A minibinder against a bacterial acyl-CoA thioesterase

The starting design was a 68-residue minibinder that lay against the strands of a bacterial acyl-CoA thioesterase. All structures and outcomes here were computed, and none was measured in an assay.

The target: MHSPIYRRSYRQLVPITVRWGDMDAYGHVNNAMYSRYFETARMKFFESVNIFKYKEGERQAPAIVSATINFRQQVQYPAELEAGIRCVKVGTKSFTVEHHLFRAGTDEVVADGTTVIAWVDYAVGKAVPLPEPLKEVLGSCSR

The starting design: SREVYSFTLRGVTITAERNDDGDGPEYRFTLRYNDEDYVLTVPADADEDDIVSRVVEAAFSVYNRHNR

This is the structural model for those sequences.
């Protein structure tokens, strides 16, 4: 365990059930699958902060502009995991979430990383400031 | 870790890499649309709002080039 992060430091843990088909020919979960596990957790985070309430009639939406994943342990089917995600930085036009993937019910981290999410106005093709009510919610969730 | 993540903005696939070689750390964003690549390199220590703005603008520029 390389991280001092505990599963209980996350307000929400999203269960992830590893599928046999998630494994590669070497008998462990393909590294590409971890991004999908974190995507599942990210969508639950978006729901929890009601991010789509702040759209301007489908003009504005969150978009990922960068992401990293650190692979800590190999995982094999069958396995039950839990993904935690939380906002750790709120900028003017973006926010950053941190995520950890634990073996279910334990503090054993199999993968972790960060994702930078921009607020984008698709009508003008630019990153624009986060709506102030969203910034407030994101700030309260980073505690 | 330097694992690369692909994600899509307006049909443009964005891949980000961090390179610590050379004159300092930098991000290299590869924006792919219709089998063409466009590369944006920014200093990793640049302001995050500036990086975000440049990446988003580049993605829309790539999209608009092929749809206008």
């Amino acid at each position: 365990m390389h991280s001092p992060i505990y599963r209980r430091s996350y307000r929400q843990l999203v269960p992830i059930t590893v599928r046999w088909g998630d494994m590669d020919a070497y008998g462990h979960v393909n590294n590409a699958m971890y991004s999908r596990y974190f995507e599942t957790a990210r969508m639950k985070f978006f729901e929890s902060v009601n991010i789509f309430k702040y759209k301007e009639g489908e003009r504005q939406a969150p978009a990922i502009v960068s992401a990293t994943i650190n692979f800590r342990q190999q995982v094999q089917y069958p396995a039950e995991l839990e993904a935690g995600i939380r906002c750790v930085k709120v900028g003017t036009k973006s926010f950053t979430v941190e995520h950890h993937l634990f073996r279910a019910g334990t503090d054993e981290v199999v993968a972790d990383g960060t994702t930078v999410i921009a607020w984008v106005d698709y009508a003008v093709g630019k990153a624009v400031p986060l709506p102030e009510p969203l910034k407030e919610v994101l700030g309260s969730c980073s505690r | 870790s330097r694992e690369v993540y692909s994600f899509t903005l307006r049909g443009v696939t964005i891949t980000a890499e961090r390179n610590d070689d050379g004159d300092g750390p930098e991000y290299r964003f590869t924006l792919r649309y219709n089998d063409e690549d466009y590369v944006l390199t920014v200093p990793a220590d640049a302001d995050e709002d500036d990086i975000v703005s440049r990446v988003v603008e580049a993605a829309f520029s790539v999209y608009n080039r092929h749809n206008r």

The binder's N-terminal strands and their loops ran along the target from Phe71 back to Ile64 and reached Tyr122. Its helix covered the neighboring surface, from the target's Lys89 through Ser94 to the stretch between Ala118 and Ala127. Each variant was built on the best design so far, the reference, and compared with it.

We began with F60Y. The binder's Phe60, in the helix, packed against the target's Val120, Tyr122 and Gly125. Relative to the reference, F60Y weakened the predicted association. The variant had no reliable pose, so we can only suppose that the added hydroxyl, which is costly to bury without a partner, suited this largely nonpolar patch poorly.

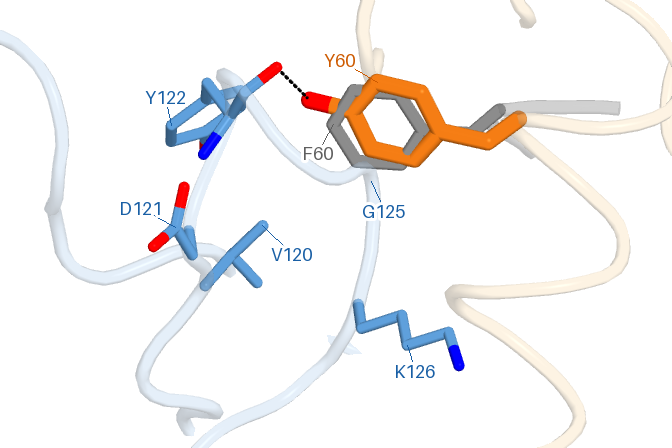
F60Y near the target's Val120, Tyr122 and Gly125, with the old side chain gray, the new one orange and target residues blue. These views use one predicted model apiece and draw its polar contacts as dashes; the text follows the consensus of the predictions, so the two can differ.

S53G removed a helix side chain that hydrogen-bonded to the target's Lys93. Predicted binding after the substitution remained comparable. Gly53 only grazed the target's Ala127, and the binder's Val55 lost its contact with Val65. The bond to lysine apparently contributed little, and the reference kept its serine.

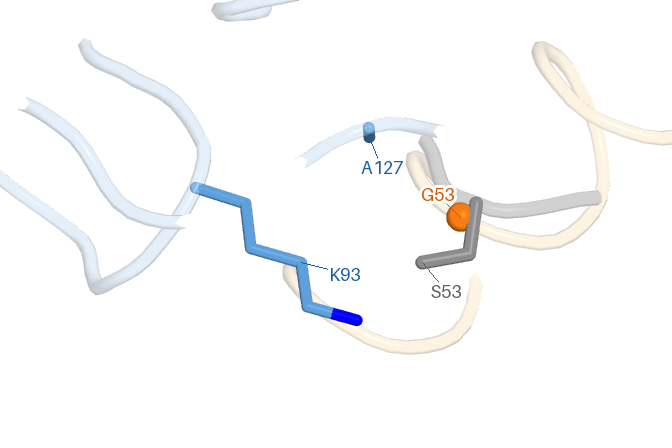
S53G beside the target's Lys93 and Ala127.

F60V put a small, branched side chain in place of the ring resting on the target's Val120, Tyr122 and Gly125. Modelled binding worsened sharply, and no dependable pose emerged. Valine was probably too short to cover that patch, and it is also a poorer helix former.

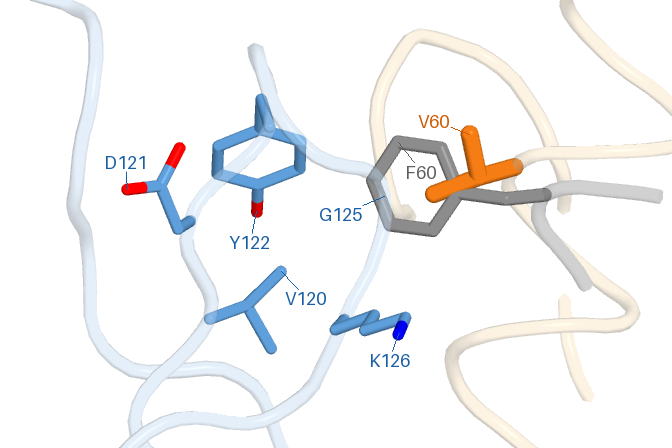
F60V with the target's Val120, Tyr122 and Gly125.

One helical turn back, V56L lengthened a side chain that packed on the target's Val120, Lys126 and Ala127. The result was predicted to be a far looser binder than the reference. Its placement was too uncertain to read contacts from, but the extra carbon may have crowded a snug site.

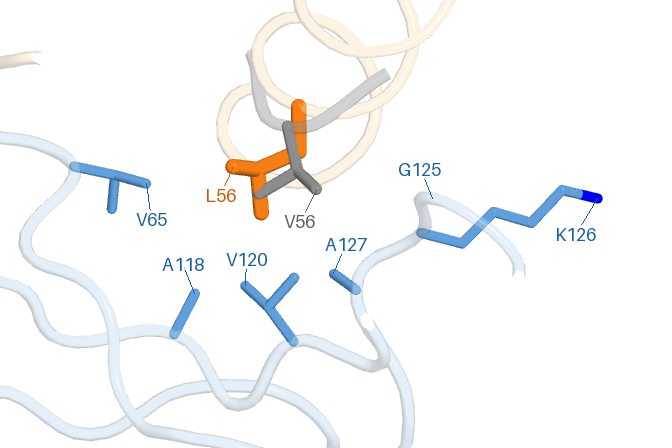
V56L among the target's Val120, Lys126 and Ala127.

Y5E put an acid where the binder's Tyr5, in a loop after the first strand, lay on the target's Ser35, Ala67 and Ile69. The computed effect was favorable, and this variant became the reference. Glu5 kept those contacts and added a backbone hydrogen bond with Ala67, while the binder's Arg2 came to rest on Thr68. The binder may have settled better along the target's strand, though this did not show that the charge mattered.

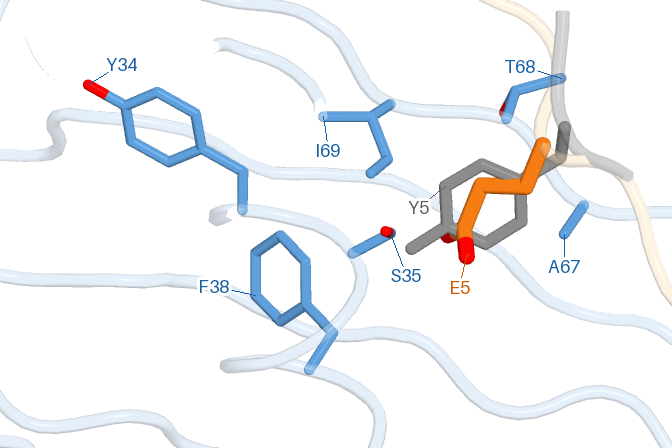
Y5E facing the target's Ser35, Ala67 and Ile69.

E3M/V52A changed a strand and the helix together. The binder's Glu3 hydrogen-bonded to the target's Asn31, paired with the backbone of Ile69 and packed on Phe71, while its Val52 packed on Ser94 and Ala118. Relative to the reference, the pair strengthened the predicted association, and both were carried forward.

Met3 gave up the bond to Asn31 but kept the other contacts, and Ala52 touched the target only lightly. The binder's Glu5 gained a hydrogen bond to Ser35, and its Asp49 gained one to the backbone of Ser94. Methionine may suit an aromatic neighbor better, or alanine may have let the helix sit closer, but neither substitution was tested alone.

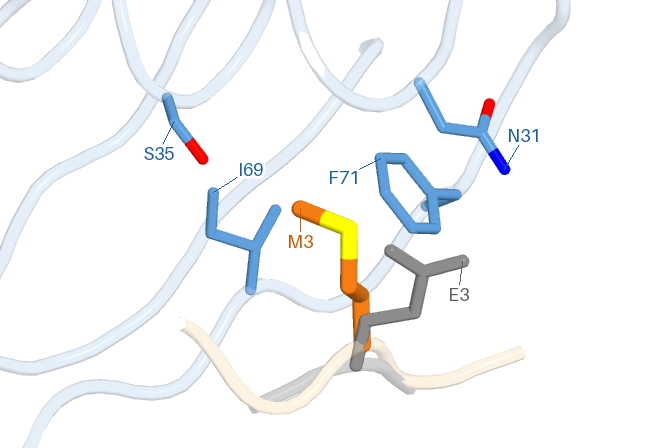
E3M near the target's Asn31, Ile69 and Phe71.

E5L replaced the glutamate that now hydrogen-bonded to the target's Ser35, packed on Ser35, Ala67 and Ile69, and paired with the Ala67 backbone. Computed binding remained comparable, so Glu5 stayed. Leu5 preserved the packing without the hydrogen bonds, suggesting that a nonpolar side chain could serve equally well.

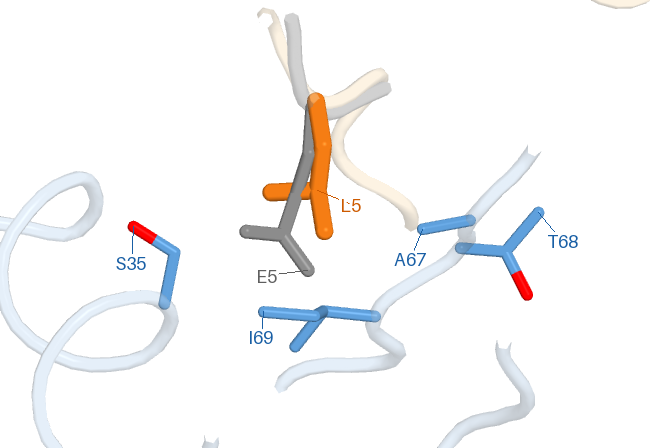
E5L against the target's Ser35, Ala67 and Ile69.

L9F/F29L exchanged residue types on the binder's second and fourth strands. Its Leu9 packed on the target's Tyr122, and its Phe29 brushed Val65 and Ser66. Predicted binding with the pair worsened greatly. Phe9 still met Tyr122, Leu29 made no lasting contact, and the binder's Ser1 lost a backbone hydrogen bond with Phe71. The changes may have shifted the binder's sheet, but neither could be singled out.

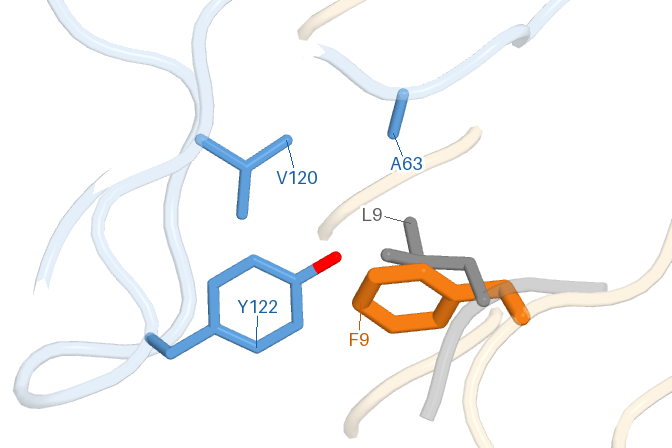
L9F near the target's Ala63, Val120 and Tyr122.

E5I put a branched hydrocarbon in place of the glutamate contacting the target's Ser35, Ala67 and Ile69. This variant was predicted to bind about as tightly as the reference and was not adopted. Ile5 left Ser35 and lay along Ala67, Thr68 and Ile69, so contact with the serine seemed optional.

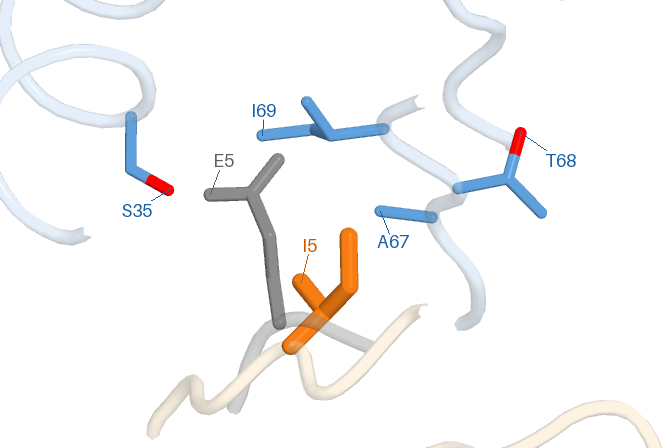
E5I with the target's Ser35, Ala67, Thr68 and Ile69.

E57R reversed the charge of a helix residue that skimmed the target's Gly125 and Lys126. It had no appreciable computed effect, and the reference stood. Arg57 just reached Gly125. Even with a lysine nearby, charge seemed unimportant, probably because this position lay at the rim of the interface.

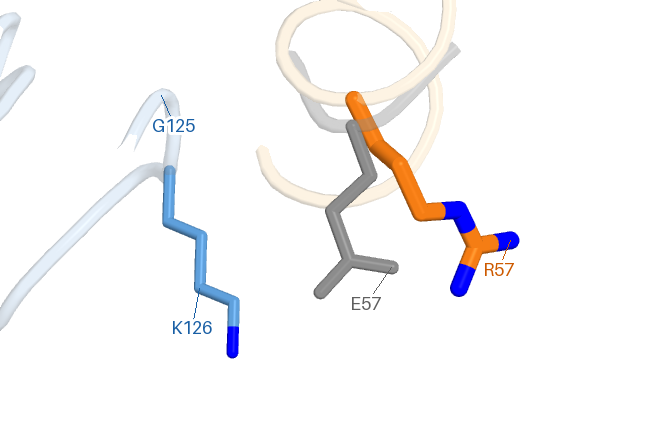
E57R beside the target's Gly125 and Lys126.

V56L was then tried in the reference carrying Met3, Glu5 and Ala52, where the binder's Val56 still packed on the target's Val120, Lys126 and Ala127. It greatly weakened the predicted association. This time the pose was readable: Leu56 touched Val65, Val120 and Ala127 but not Lys126. The binder's Val55 lost Val65, and its Phe29 gained Ser66. The longer side chain appeared to disturb the seating of the helix.

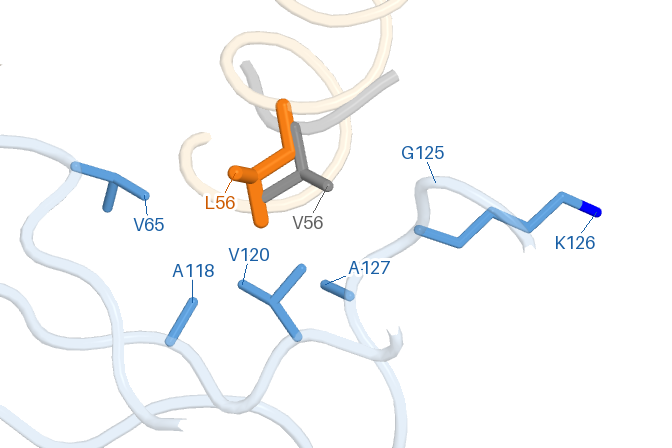
V56L surrounded by the target's Val65, Val120, Lys126 and Ala127.

D49Y changed a helix residue nestled against the target's Gly91, Thr92 and Lys93. The binder's Asp49 hydrogen-bonded to the backbone from Thr92 through Ser94 and to the side chains of Thr92 and Ser94. Predicted binding deteriorated severely, leaving no trustworthy pose. A compact carboxylate can accept bonds from a loop's backbone amides and hydroxyls together, which a bulky tyrosine presumably could not reproduce.

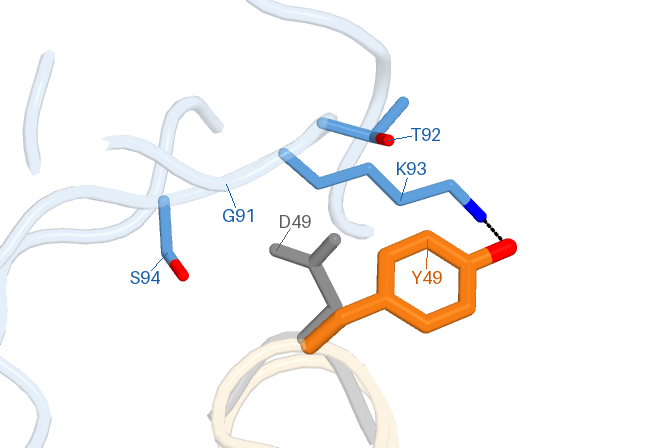
D49Y at the target's Gly91, Thr92, Lys93 and Ser94.

R2K kept the positive charge of a first-strand residue that, in this reference, only brushed the target's Ile69 and Asn70. Modelled binding held, and Arg2 remained. Lys2 made similarly faint contacts, extending to Phe71, while the binder's Glu5 lost its backbone bond with Ala67. Such a lightly engaged position probably had little reason to prefer either base.

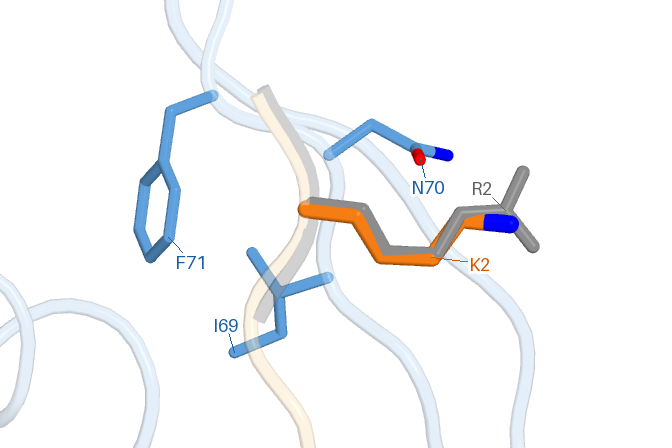
R2K along the target's Ile69, Asn70 and Phe71.

F7L removed a ring on the binder's second strand that packed on the target's Ile64 and Ala67. The resulting binder was predicted to be looser than the reference. Leu7 touched Ile64 and Val65 but no longer Ala67. The binder's Glu5 lost its backbone bond with Ala67, and its Arg10 gained a bond to the Tyr122 backbone. Other variants had lost that Glu5 bond without penalty, so the smaller packing surface was the likelier cause.

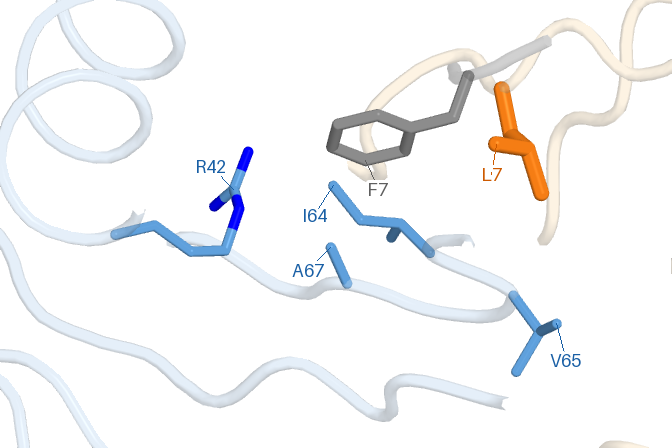
F7L near the target's Ile64, Val65 and Ala67.

F60W enlarged the ring lying on the target's Val120, Tyr122 and Gly125. The computed effect was neutral, and phenylalanine was retained. Trp60 covered the same residues. Elsewhere the binder's Phe29 gained Ser66, its Arg10 lost Tyr122 and its Val56 lost Ala127. The site evidently had room for a larger aromatic, which suggested that tyrosine's difficulty in the starting design lay in its hydroxyl more than its size.

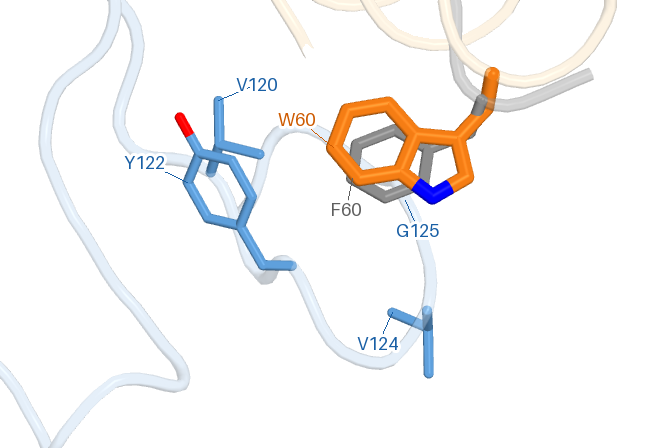
F60W over the target's Val120, Tyr122 and Gly125.

E5F restored an aromatic ring where the binder's Glu5 met the target's Ser35, Ala67 and Ile69. Relative to the reference, it left the predicted association essentially unaltered, and it was not kept. Phe5 packed on Asn31, Ser35, Ile69 and Phe71, and the binder's Phe29 gained Ser66. Since a ring was tolerated here, removal of bulk could not readily explain the earlier gain from Y5E, whose cause remained unclear.

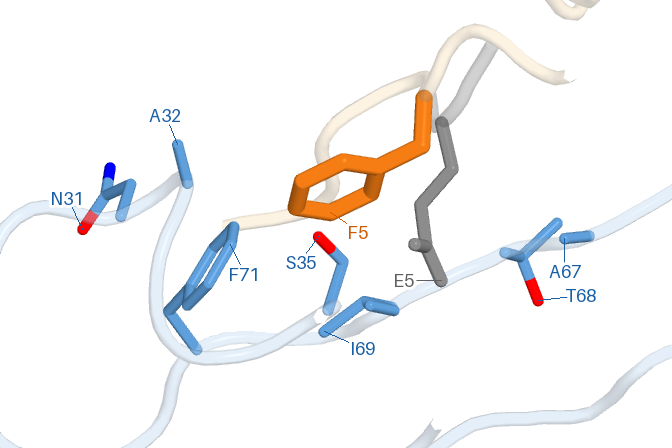
E5F among the target's Asn31, Ser35, Ile69 and Phe71.

L9N put a polar amide in place of the binder leucine that packed on the target's Tyr122. Computed binding deteriorated markedly. Asn9 had no stable contact, and the effects spread: the binder's Glu5 lost its bond to Ser35 and its packing on Ala67, while its Glu48 stopped packing on Lys89 and bonded to Thr96. Leucine's nonpolar contact with the tyrosine probably helped hold the whole binder in position.

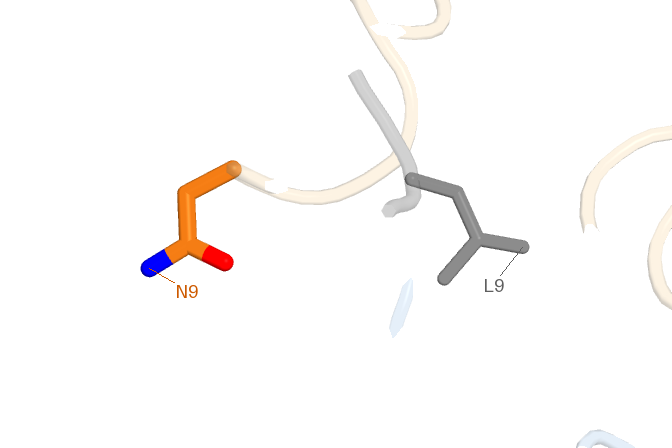
L9N, with the earlier binder superimposed on the new pose and no target residues drawn.

V4Y enlarged a first-strand residue that made only glancing contact with the target's Ala67. Predicted binding improved, and the variant became the reference. Tyr4 packed on Thr68, the binder's Ala16 met Ser66, and its Glu48 bonded to Thr96, although its Ser53 lost the bond to Lys93. The ring likely covered strand surface that valine could not reach.

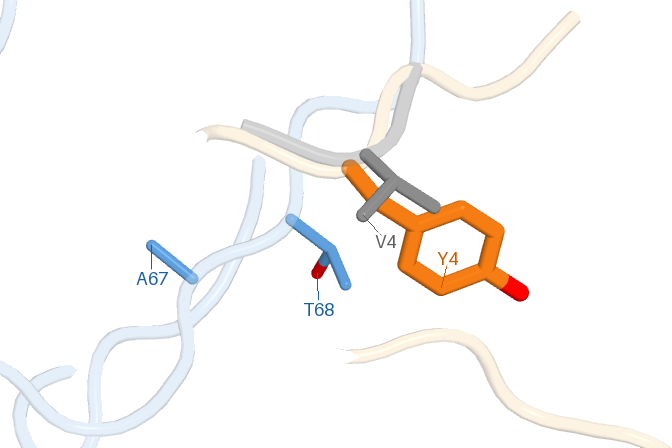
V4Y next to the target's Ala67 and Thr68.

That variant was the best overall, carrying E3M/V4Y/Y5E/V52A. It was predicted to bind far better than the starting design, and its interface was modelled with confidence.

The final design: SRMYESFTLRGVTITAERNDDGDGPEYRFTLRYNDEDYVLTVPADADEDDIASRVVEAAFSVYNRHNR

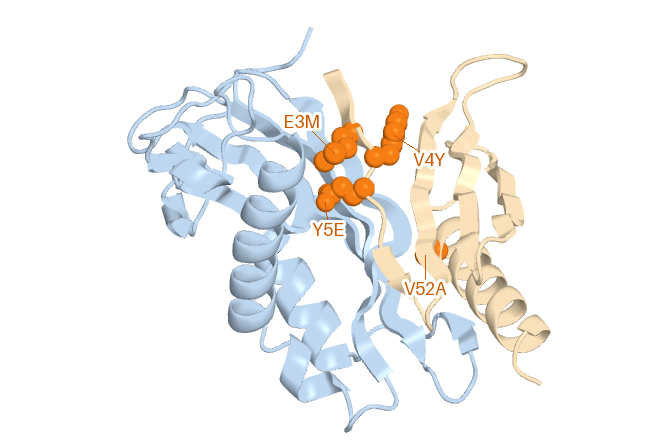
The final complex, with the target pale blue, the binder pale orange and the side chains that differ from the start as orange spheres.

What did this target want from a binder? The predictions favored a strand that paired with the target's backbone from Ala67 to Phe71, with a tyrosine at binder position 4 over Thr68 and a phenylalanine at 7 over Ile64 and Ala67. Binder position 9 did best with leucine against Tyr122. In the helix, they favored aspartate at 49 for the target's loop around Thr92, a compact valine at 56, and phenylalanine or tryptophan at 60 against Val120, Tyr122 and Gly125. Met3 and Ala52 were supported only as a pair.

Binder position 5 accepted glutamate, leucine, isoleucine or phenylalanine, and positions 2, 53 and 57 tolerated the substitutions tried. The predictions argued against asparagine at 9, the L9F/F29L combination, leucine at 7 or 56, tyrosine at 49, and valine or tyrosine at 60.